# Side-chain swaps in a minibinder against KdsC

The target is the bacterial 3-deoxy-D-manno-octulosonate 8-phosphate phosphatase KdsC.

Target sequence: MRAKPPASAARIRLLVLDVDGVLTDGTLVFGSAGEETKRFHVRDGYAMQAARRAGLAIAVISGRASAAVTRRMTELGVVEVHQGASDKAEVFRDILARLRLKASVVAVMGDDLPDLPLMRMAGLALAPADAVAEVKRAVDWVSRFDGGRGAVREAIEMLLRGRKAWPPKI

Starting binder sequence: GPFLRYAEEADRAIAGEGETLAELVEAIAEALREEGLDDPRMRRYIELARESLDNAVAMRQIVHRIVKVAEKRLRQ

The two are predicted to dock like this:
Amino acid sequence: MRAKPPASAARIRLLVLDVDGVLTDGTLVFGSAGEETKRFHVRDGYAMQAARRAGLAIAVISGRASAAVTRRMTELGVVEVHQGASDKAEVFRDILARLRLKASVVAVMGDDLPDLPLMRMAGLALAPADAVAEVKRAVDWVSRFDGGRGAVREAIEMLLRGRKAWPPKI
Amino acid sequence: GPFLRYAEEADRAIAGEGETLAELVEAIAEALREEGLDDPRMRRYIELARESLDNAVAMRQIVHRIVKVAEKRLRQ
């Protein structure tokens, strides 16, 4: 059984995503030269492109900095990418002001305790299935899928169905 | 710098004032070419803007990104 979609899903204009534990499974992989690599799921990527084309804007806020994230987001056409963020709530407020958005039309997906301040600000809070217990208890909707394994895809499907934009035209 | 005005012009176009967003995006593309800033990454941003003419939030994201990058490069 799928989680029931929240009533506010149809009004969402911006989806804000964490990277680690949301777009990835939360593992850190370092090469022999210390470079950080990431494992992204292609189904999440397809959905993020579909979201953008259907008029659902995407932003990414990460506490870490990684060239892999930059490359992946460029590939997907996601231009609103914030890395190395020590205070995600401050970044979130700056995004809202610049985009002329109220928090009530913003969905946030996160997996761990540092995401809770954003989730309290957002109009819709989302989590992958393997988010920490405190986050899952605090959010409005929990995916059936883990981070990096389709959770973002399922969230986007839910949001786009709420506005009759899923599936996208091929 | 010469690109700062485009963020305000995007807000005006979204409100139905002045140029259309389509006209604005083409004006930005021309300004990038005139300044020698139309590398593949900036051309990609222009293509994304052309795909986003009916999405005010996405348009603001893209125009602000172009402005930030263009203004930074002009100062170097």

All structures and binding effects described here are computed predictions, not measurements.

## Round 1: D11T/Y45F/R65Q

D11T/Y45F/R65Q, in binder helices 1, 3 and 4, is predicted to be tolerated, with binding about equal to the start. Thr11 gives up the salt bridge from Asp11 to target Arg100. Phe45 still rests against target Val79, so that contact appears not to need the tyrosine hydroxyl. Gln65 also stays against Val79 and adds a hydrogen bond to target Glu80. Gains may offset losses, and the starting design remains the reference.

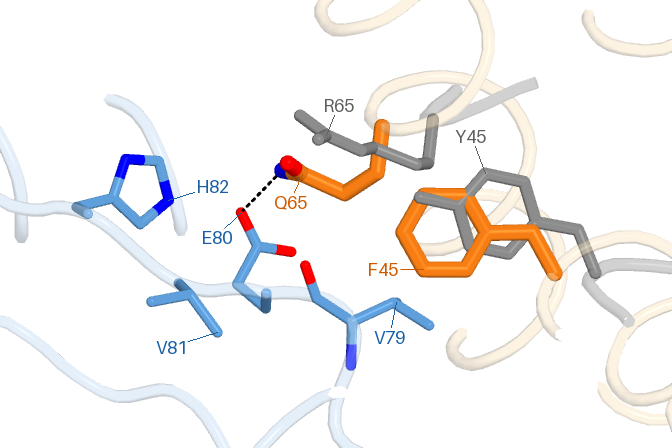
R65Q and Y45F beside target Val79, Glu80, Val81 and His82, with old side chains gray, new ones orange and target residues blue. Each close-up shows one of several predicted models, with close polar atoms joined by dashes; the text counts only contacts that most of the models share.

## Round 2: V57S

With V57S in helix 4, predicted binding is far weaker. Binder Val57 sits among target Ala57, Leu99 and Leu101, whereas the serine variant cannot be placed reliably. A small polar side chain probably covers this hydrophobic patch poorly. Val57 stays.

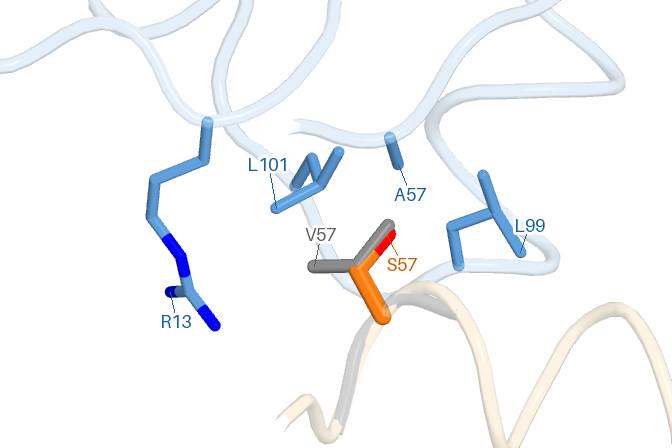
V57S overlaid on the reference pose, with target Arg13, Ala57, Leu99 and Leu101.

## Round 3: L48Y/N55R/H64N

L48Y/N55R/H64N gives a much poorer predicted binder and is dropped. In the reference, Leu48 in helix 3 lies against target Gly77, loop residue Asn55 hydrogen-bonds to the backbone of target Gly55, and His64 in helix 4 meets target Arg98. Larger side chains may not fit so near the target backbone, but the variant has no dependable pose and no swap can be singled out.

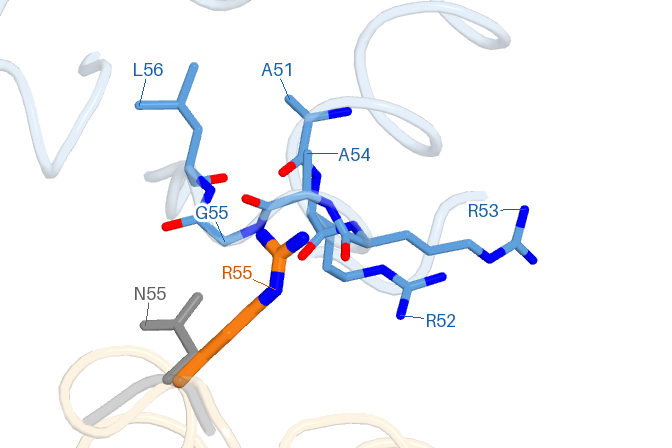
N55R overlaid on the reference pose, with target Ala51 through Leu56.

## Round 4: E51R

The helix 3 charge reversal E51R is predicted to be highly damaging. Binder Glu51 forms a salt bridge with target Arg52, so an arginine here would bring like charges together. Repulsion is a plausible cause, although the variant's placement is uncertain. The reference keeps Glu51.

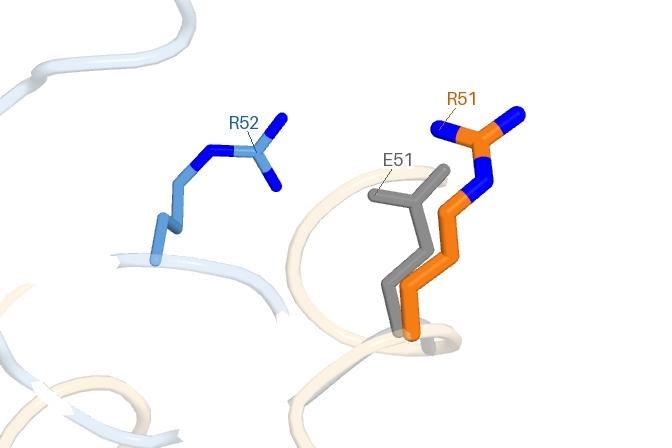
E51R overlaid on the reference pose, with target Arg52.

## Round 5: A56Q/V57F/R60D

The modelled interaction gets much weaker with A56Q/V57F/R60D, all in helix 4, and the reference stands. Binder Ala56 only grazes target Arg13, Val57 occupies the hydrophobic patch, and Arg60 lies along target Leu99 and Arg100. No trustworthy arrangement emerges for the variant. Aspartate might be expected to suit Arg100, but it shortens the side chain, and phenylalanine may be too bulky for the patch.

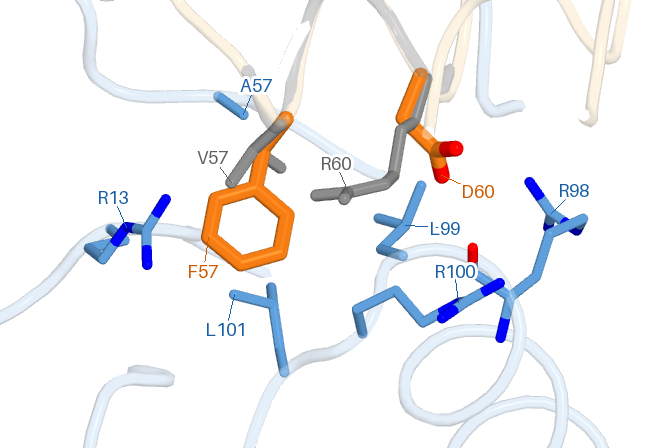
V57F and R60D overlaid on the reference pose, with target Arg13, Ala57 and Arg98 through Leu101.

## Round 6: R60Y

R60Y alone makes predicted binding far weaker and is not kept. It removes the like-charge pairing of binder Arg60 with target Arg100, yet leaves the complex poorly defined. The long, flexible arginine may fit along target Leu99 and Arg100 in a way that a rigid ring cannot.

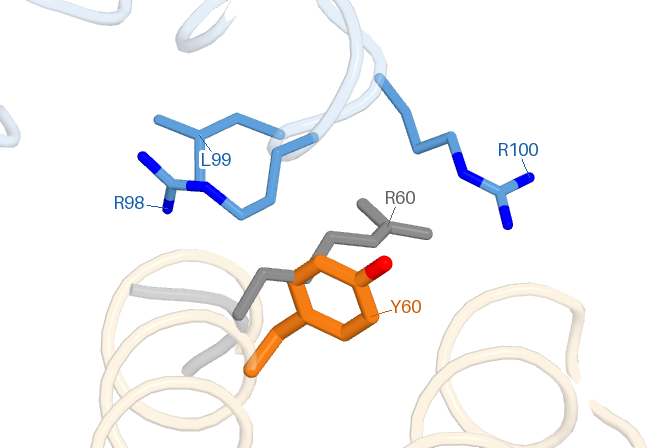
R60Y overlaid on the reference pose, with target Arg98, Leu99 and Arg100.

## Round 7: Y45I

Y45I, in helix 3, is predicted to be advantageous, and this variant becomes the reference. Tyr45 leans on target Val79, while Ile45 makes no lasting target contact. Elsewhere, binder Gln61 gains a hydrogen bond to target Glu80. The binder may settle a little differently, since the contacts at position 45 do not themselves explain the gain.

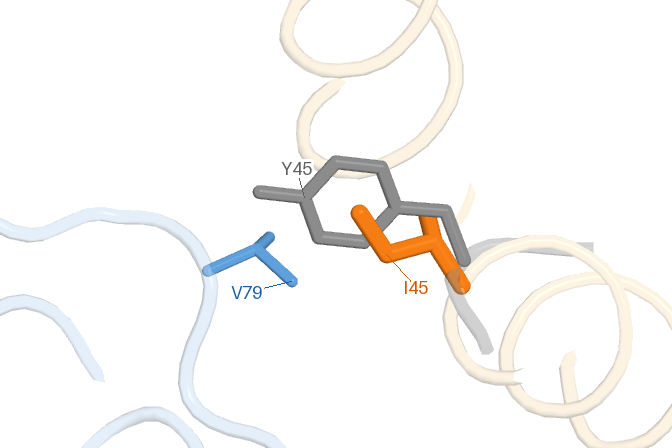
Y45I with target Val79.

## Round 8: R44Q/A56D/H64F

Against the new reference, R44Q/A56D/H64F is a far poorer predicted binder and is set aside. Beforehand, Arg44 in helix 3 just brushes target Thr74, Ala56 has no stable partner, and His64 contacts target Arg98. The variant has no well-defined binding mode. Position 64 is the most engaged of these, but the effects cannot be separated.

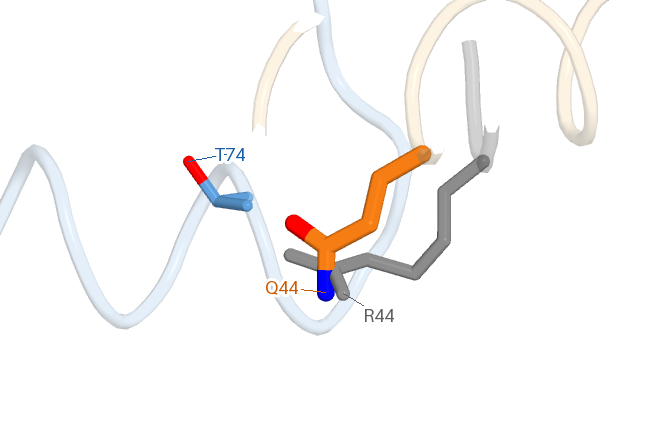
R44Q with target Thr74.

## Round 9: R43Q/R44Y/Q61M

R43Q/R44Y/Q61M is predicted to be severely damaging, so the reference holds. In helix 3, position 43 has no consistent contact before or after, and Tyr44 only skims target Thr74, Glu75 and Gly77. In helix 4, Met61 fits against target Ala57, Glu80 and Leu99 but lacks the glutamine's hydrogen bonds to Glu80 and the backbone of target Ile58. Their loss is the likeliest cause, though Q61M is not tested alone.

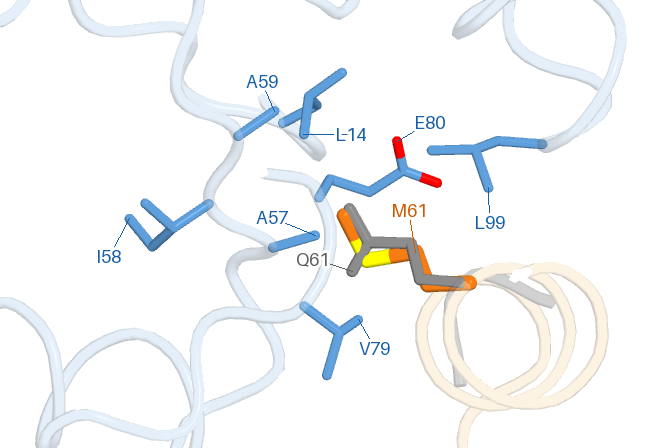
Q61M with target Ala57, Ile58, Glu80, Leu99 and their neighbours.

## Round 10: D11Q/R60Q/H64Y

Predicted binding is much weaker with D11Q/R60Q/H64Y, and none of it is carried forward. In the reference, binder Asp11, Arg60 and His64 all address the target stretch from Arg98 to Arg100. Removing the Asp11 salt bridge while reshaping the nearby packing may loosen this side of the interface, but the variant's position is too uncertain to tell.

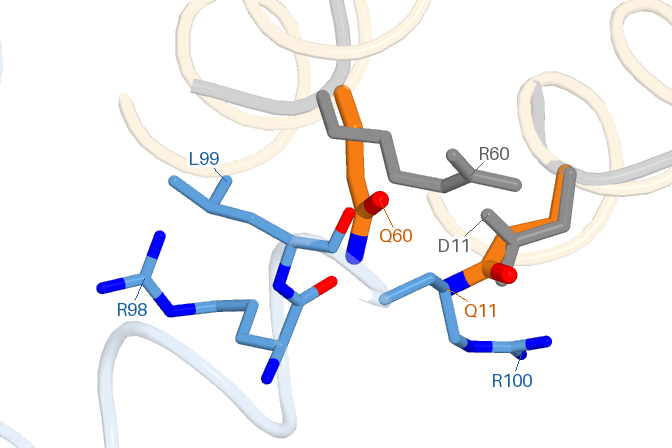
R60Q and D11Q overlaid on the reference pose, with target Arg98, Leu99 and Arg100.

## Round 11: D11Q/Q61N/I62M

D11Q/Q61N/I62M greatly weakens the modelled interaction and is discarded. Gln11 lacks the charge that pairs with target Arg100, and Met62 replaces a helix 4 residue in marginal contact with target Val79. Asn61 keeps the amide of Gln61 but is shorter, so it may fail to reach the backbone of target Ile58. No reliable pose is available to check this.

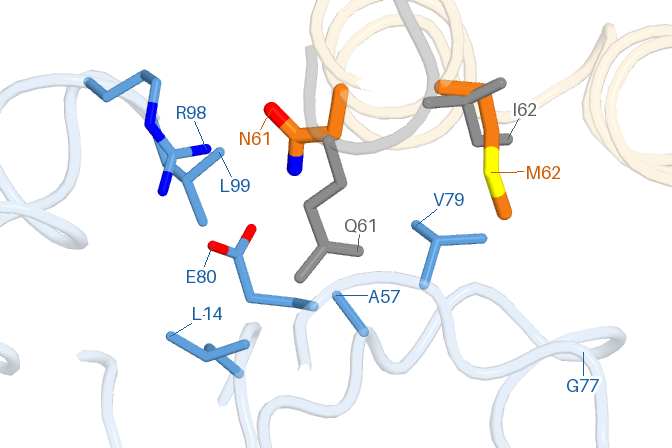
Q61N and I62M overlaid on the reference pose, with target residues including Ala57, Val79, Glu80 and Leu99.

## Round 12: E8D/R41E/A56P

E8D/R41E/A56P, in helices 1, 3 and 4, yields a better predicted binder and becomes the reference. None of these positions holds a steady contact before or after. Elsewhere, binder Glu51 gains a salt bridge with target Arg53 and Asn55 a hydrogen bond to the backbone of target Arg52, while Val57 loses contact with target Leu99. The benefit seems indirect: proline may steady the start of helix 4, or the added negative charge may suit this arginine-rich site.

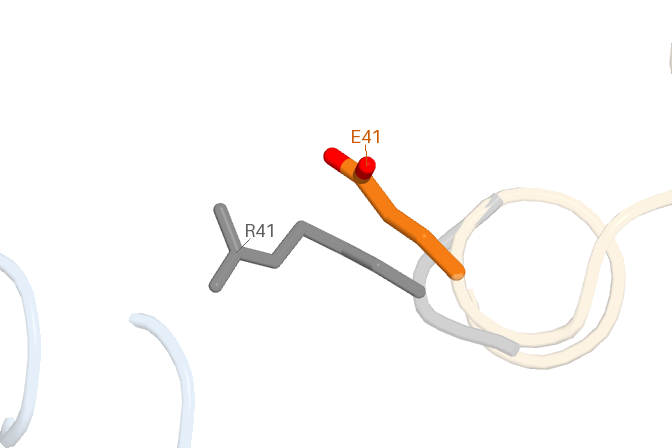
R41E, with no target residue near enough to draw.

## Round 13: D11S/Q61M/R65P

With D11S/Q61M/R65P, the modelled interaction gets far weaker, leaving the reference unchanged. The swaps remove the side chains that pair with target Arg100, hydrogen-bond to the target Ile58 backbone and rest on target Val79. A proline well inside helix 4 may also distort it. The variant cannot be positioned with confidence, so the share of each swap is unknown.

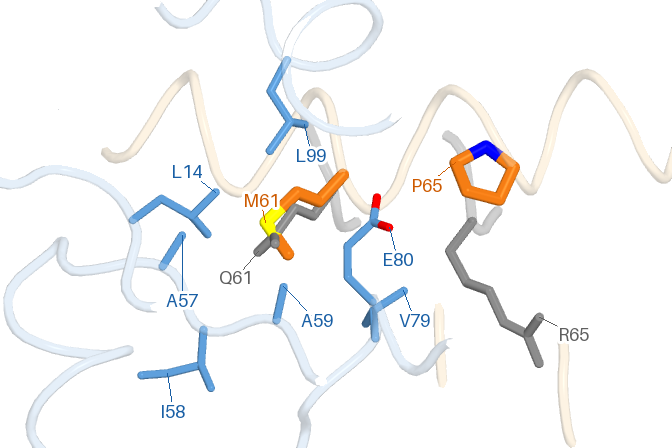
Q61M and R65P with target residues including Ile58, Val79, Glu80 and Leu99.

## Round 14: I45Y/P56D/H64W

Predicted binding is stronger with I45Y/P56D/H64W, which becomes the reference. Tyr45 regains its contact with target Val79, and Asp56 forms a salt bridge with target Arg13 where proline had no partner. Trp64 keeps the histidine's contact with target Arg98, and its larger ring also reaches target Glu80 and His82.

These gains apparently outweigh the loss of the Glu51 and Asn55 contacts acquired in round 12, though no single swap can take the credit. Asp56 also appears in round 8, so that result probably reflects the accompanying swaps or the different background.

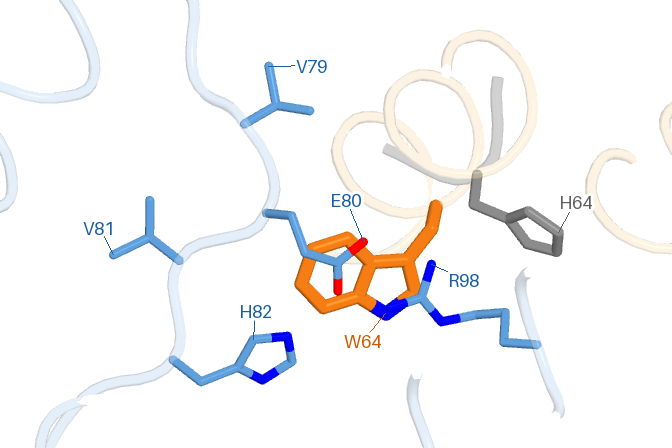
H64W with target Val79, Glu80, Val81, His82 and Arg98.

## Round 15: D11G/Q61M/I62V

D11G/Q61M/I62V is predicted to be very damaging and is not adopted. Gly11 loses the salt bridge to target Arg100, and Met61 keeps nonpolar contact but forfeits the hydrogen bonds to target Ile58 and Glu80. Val62, like isoleucine, hardly reaches target Val79. Binder Trp64 also slips off target Glu80 and His82, and renewed contacts from binder Asn55 evidently do not compensate.

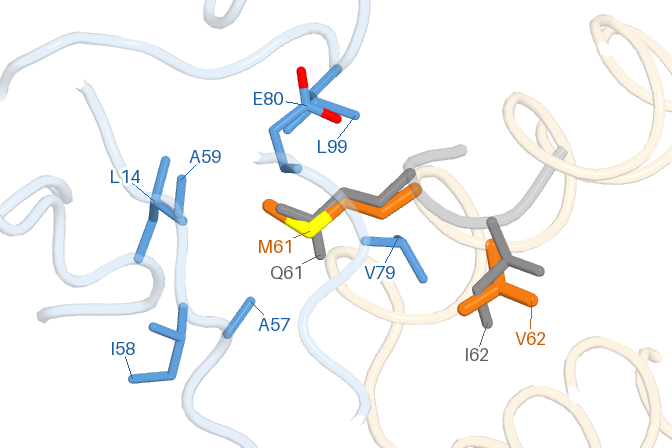
Q61M and I62V with target residues including Ala57, Ile58, Val79, Glu80 and Leu99.

## Round 16: I62K

The single swap I62K makes a far poorer predicted binder, so Ile62 stays. Its faint contact with target Val79 does not explain so large an effect, and the variant finds no convincing placement. Ile62 may support the binder's own helical packing, where a charged lysine would fit badly.

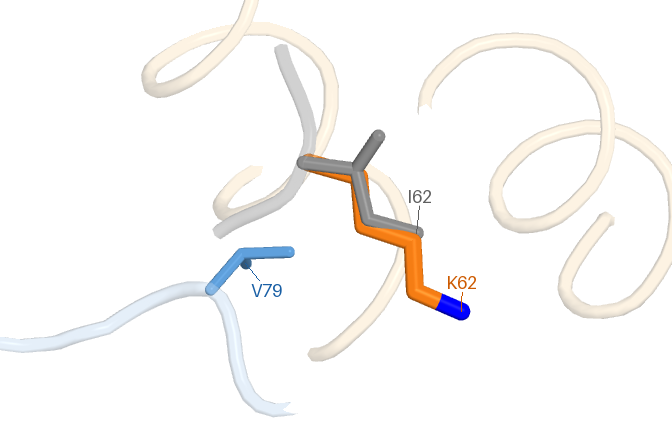
I62K overlaid on the reference pose, with target Val79.

## The resulting design and what the target favors

The best design is the round 14 reference, a far better predicted binder than the start, with a confidently modelled interface. Its net swaps are E8D/R41E/A56D/H64W.

Final binder sequence: GPFLRYADEADRAIAGEGETLAELVEAIAEALREEGLDDPEMRRYIELARESLDNDVAMRQIVWRIVKVAEKRLRQ

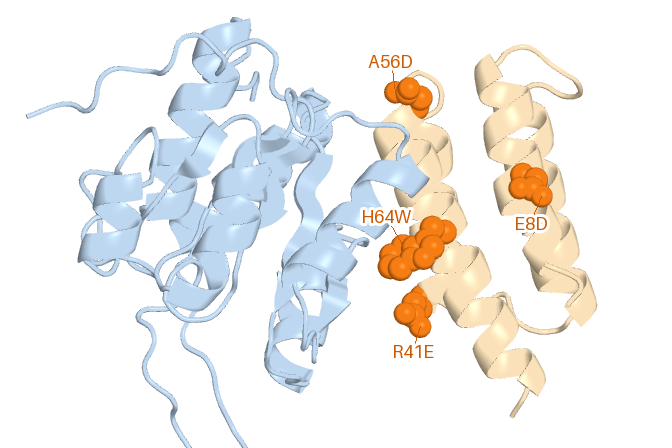
The whole final complex, with the target pale blue, the binder pale orange and side chains that differ from the start as orange spheres.

The predictions favor an interface carried by binder helix 4. A compact hydrophobic Val57 covers target Ala57, Leu99 and Leu101, and a long Arg60 lies along Leu99 and Arg100 despite the like charge. Gln61 supplies an amide that reaches target Glu80 and the Ile58 backbone, while Arg65 hydrogen-bonds to the backbone of target Val79 and Val81. An acidic Asp56 facing target Arg13 and a broad Trp64 across target Glu80, His82 and Arg98 are favored as part of a combined change.

Around this helix, binder Asp11 pairs with target Arg100, Leu48 meets target Gly77 and Tyr45 meets target Val79. Position 45 accepts other hydrophobic side chains, and Asp11 is dispensable in one combination.

Single swaps argue against serine at 57, tyrosine at 60, lysine at 62 and arginine at 51, even though the Glu51 salt bridge is not among the final contacts. Every combination that replaces Gln61 is also predicted to bind far more weakly, so the predictions favor keeping both its length and its hydrogen bonding.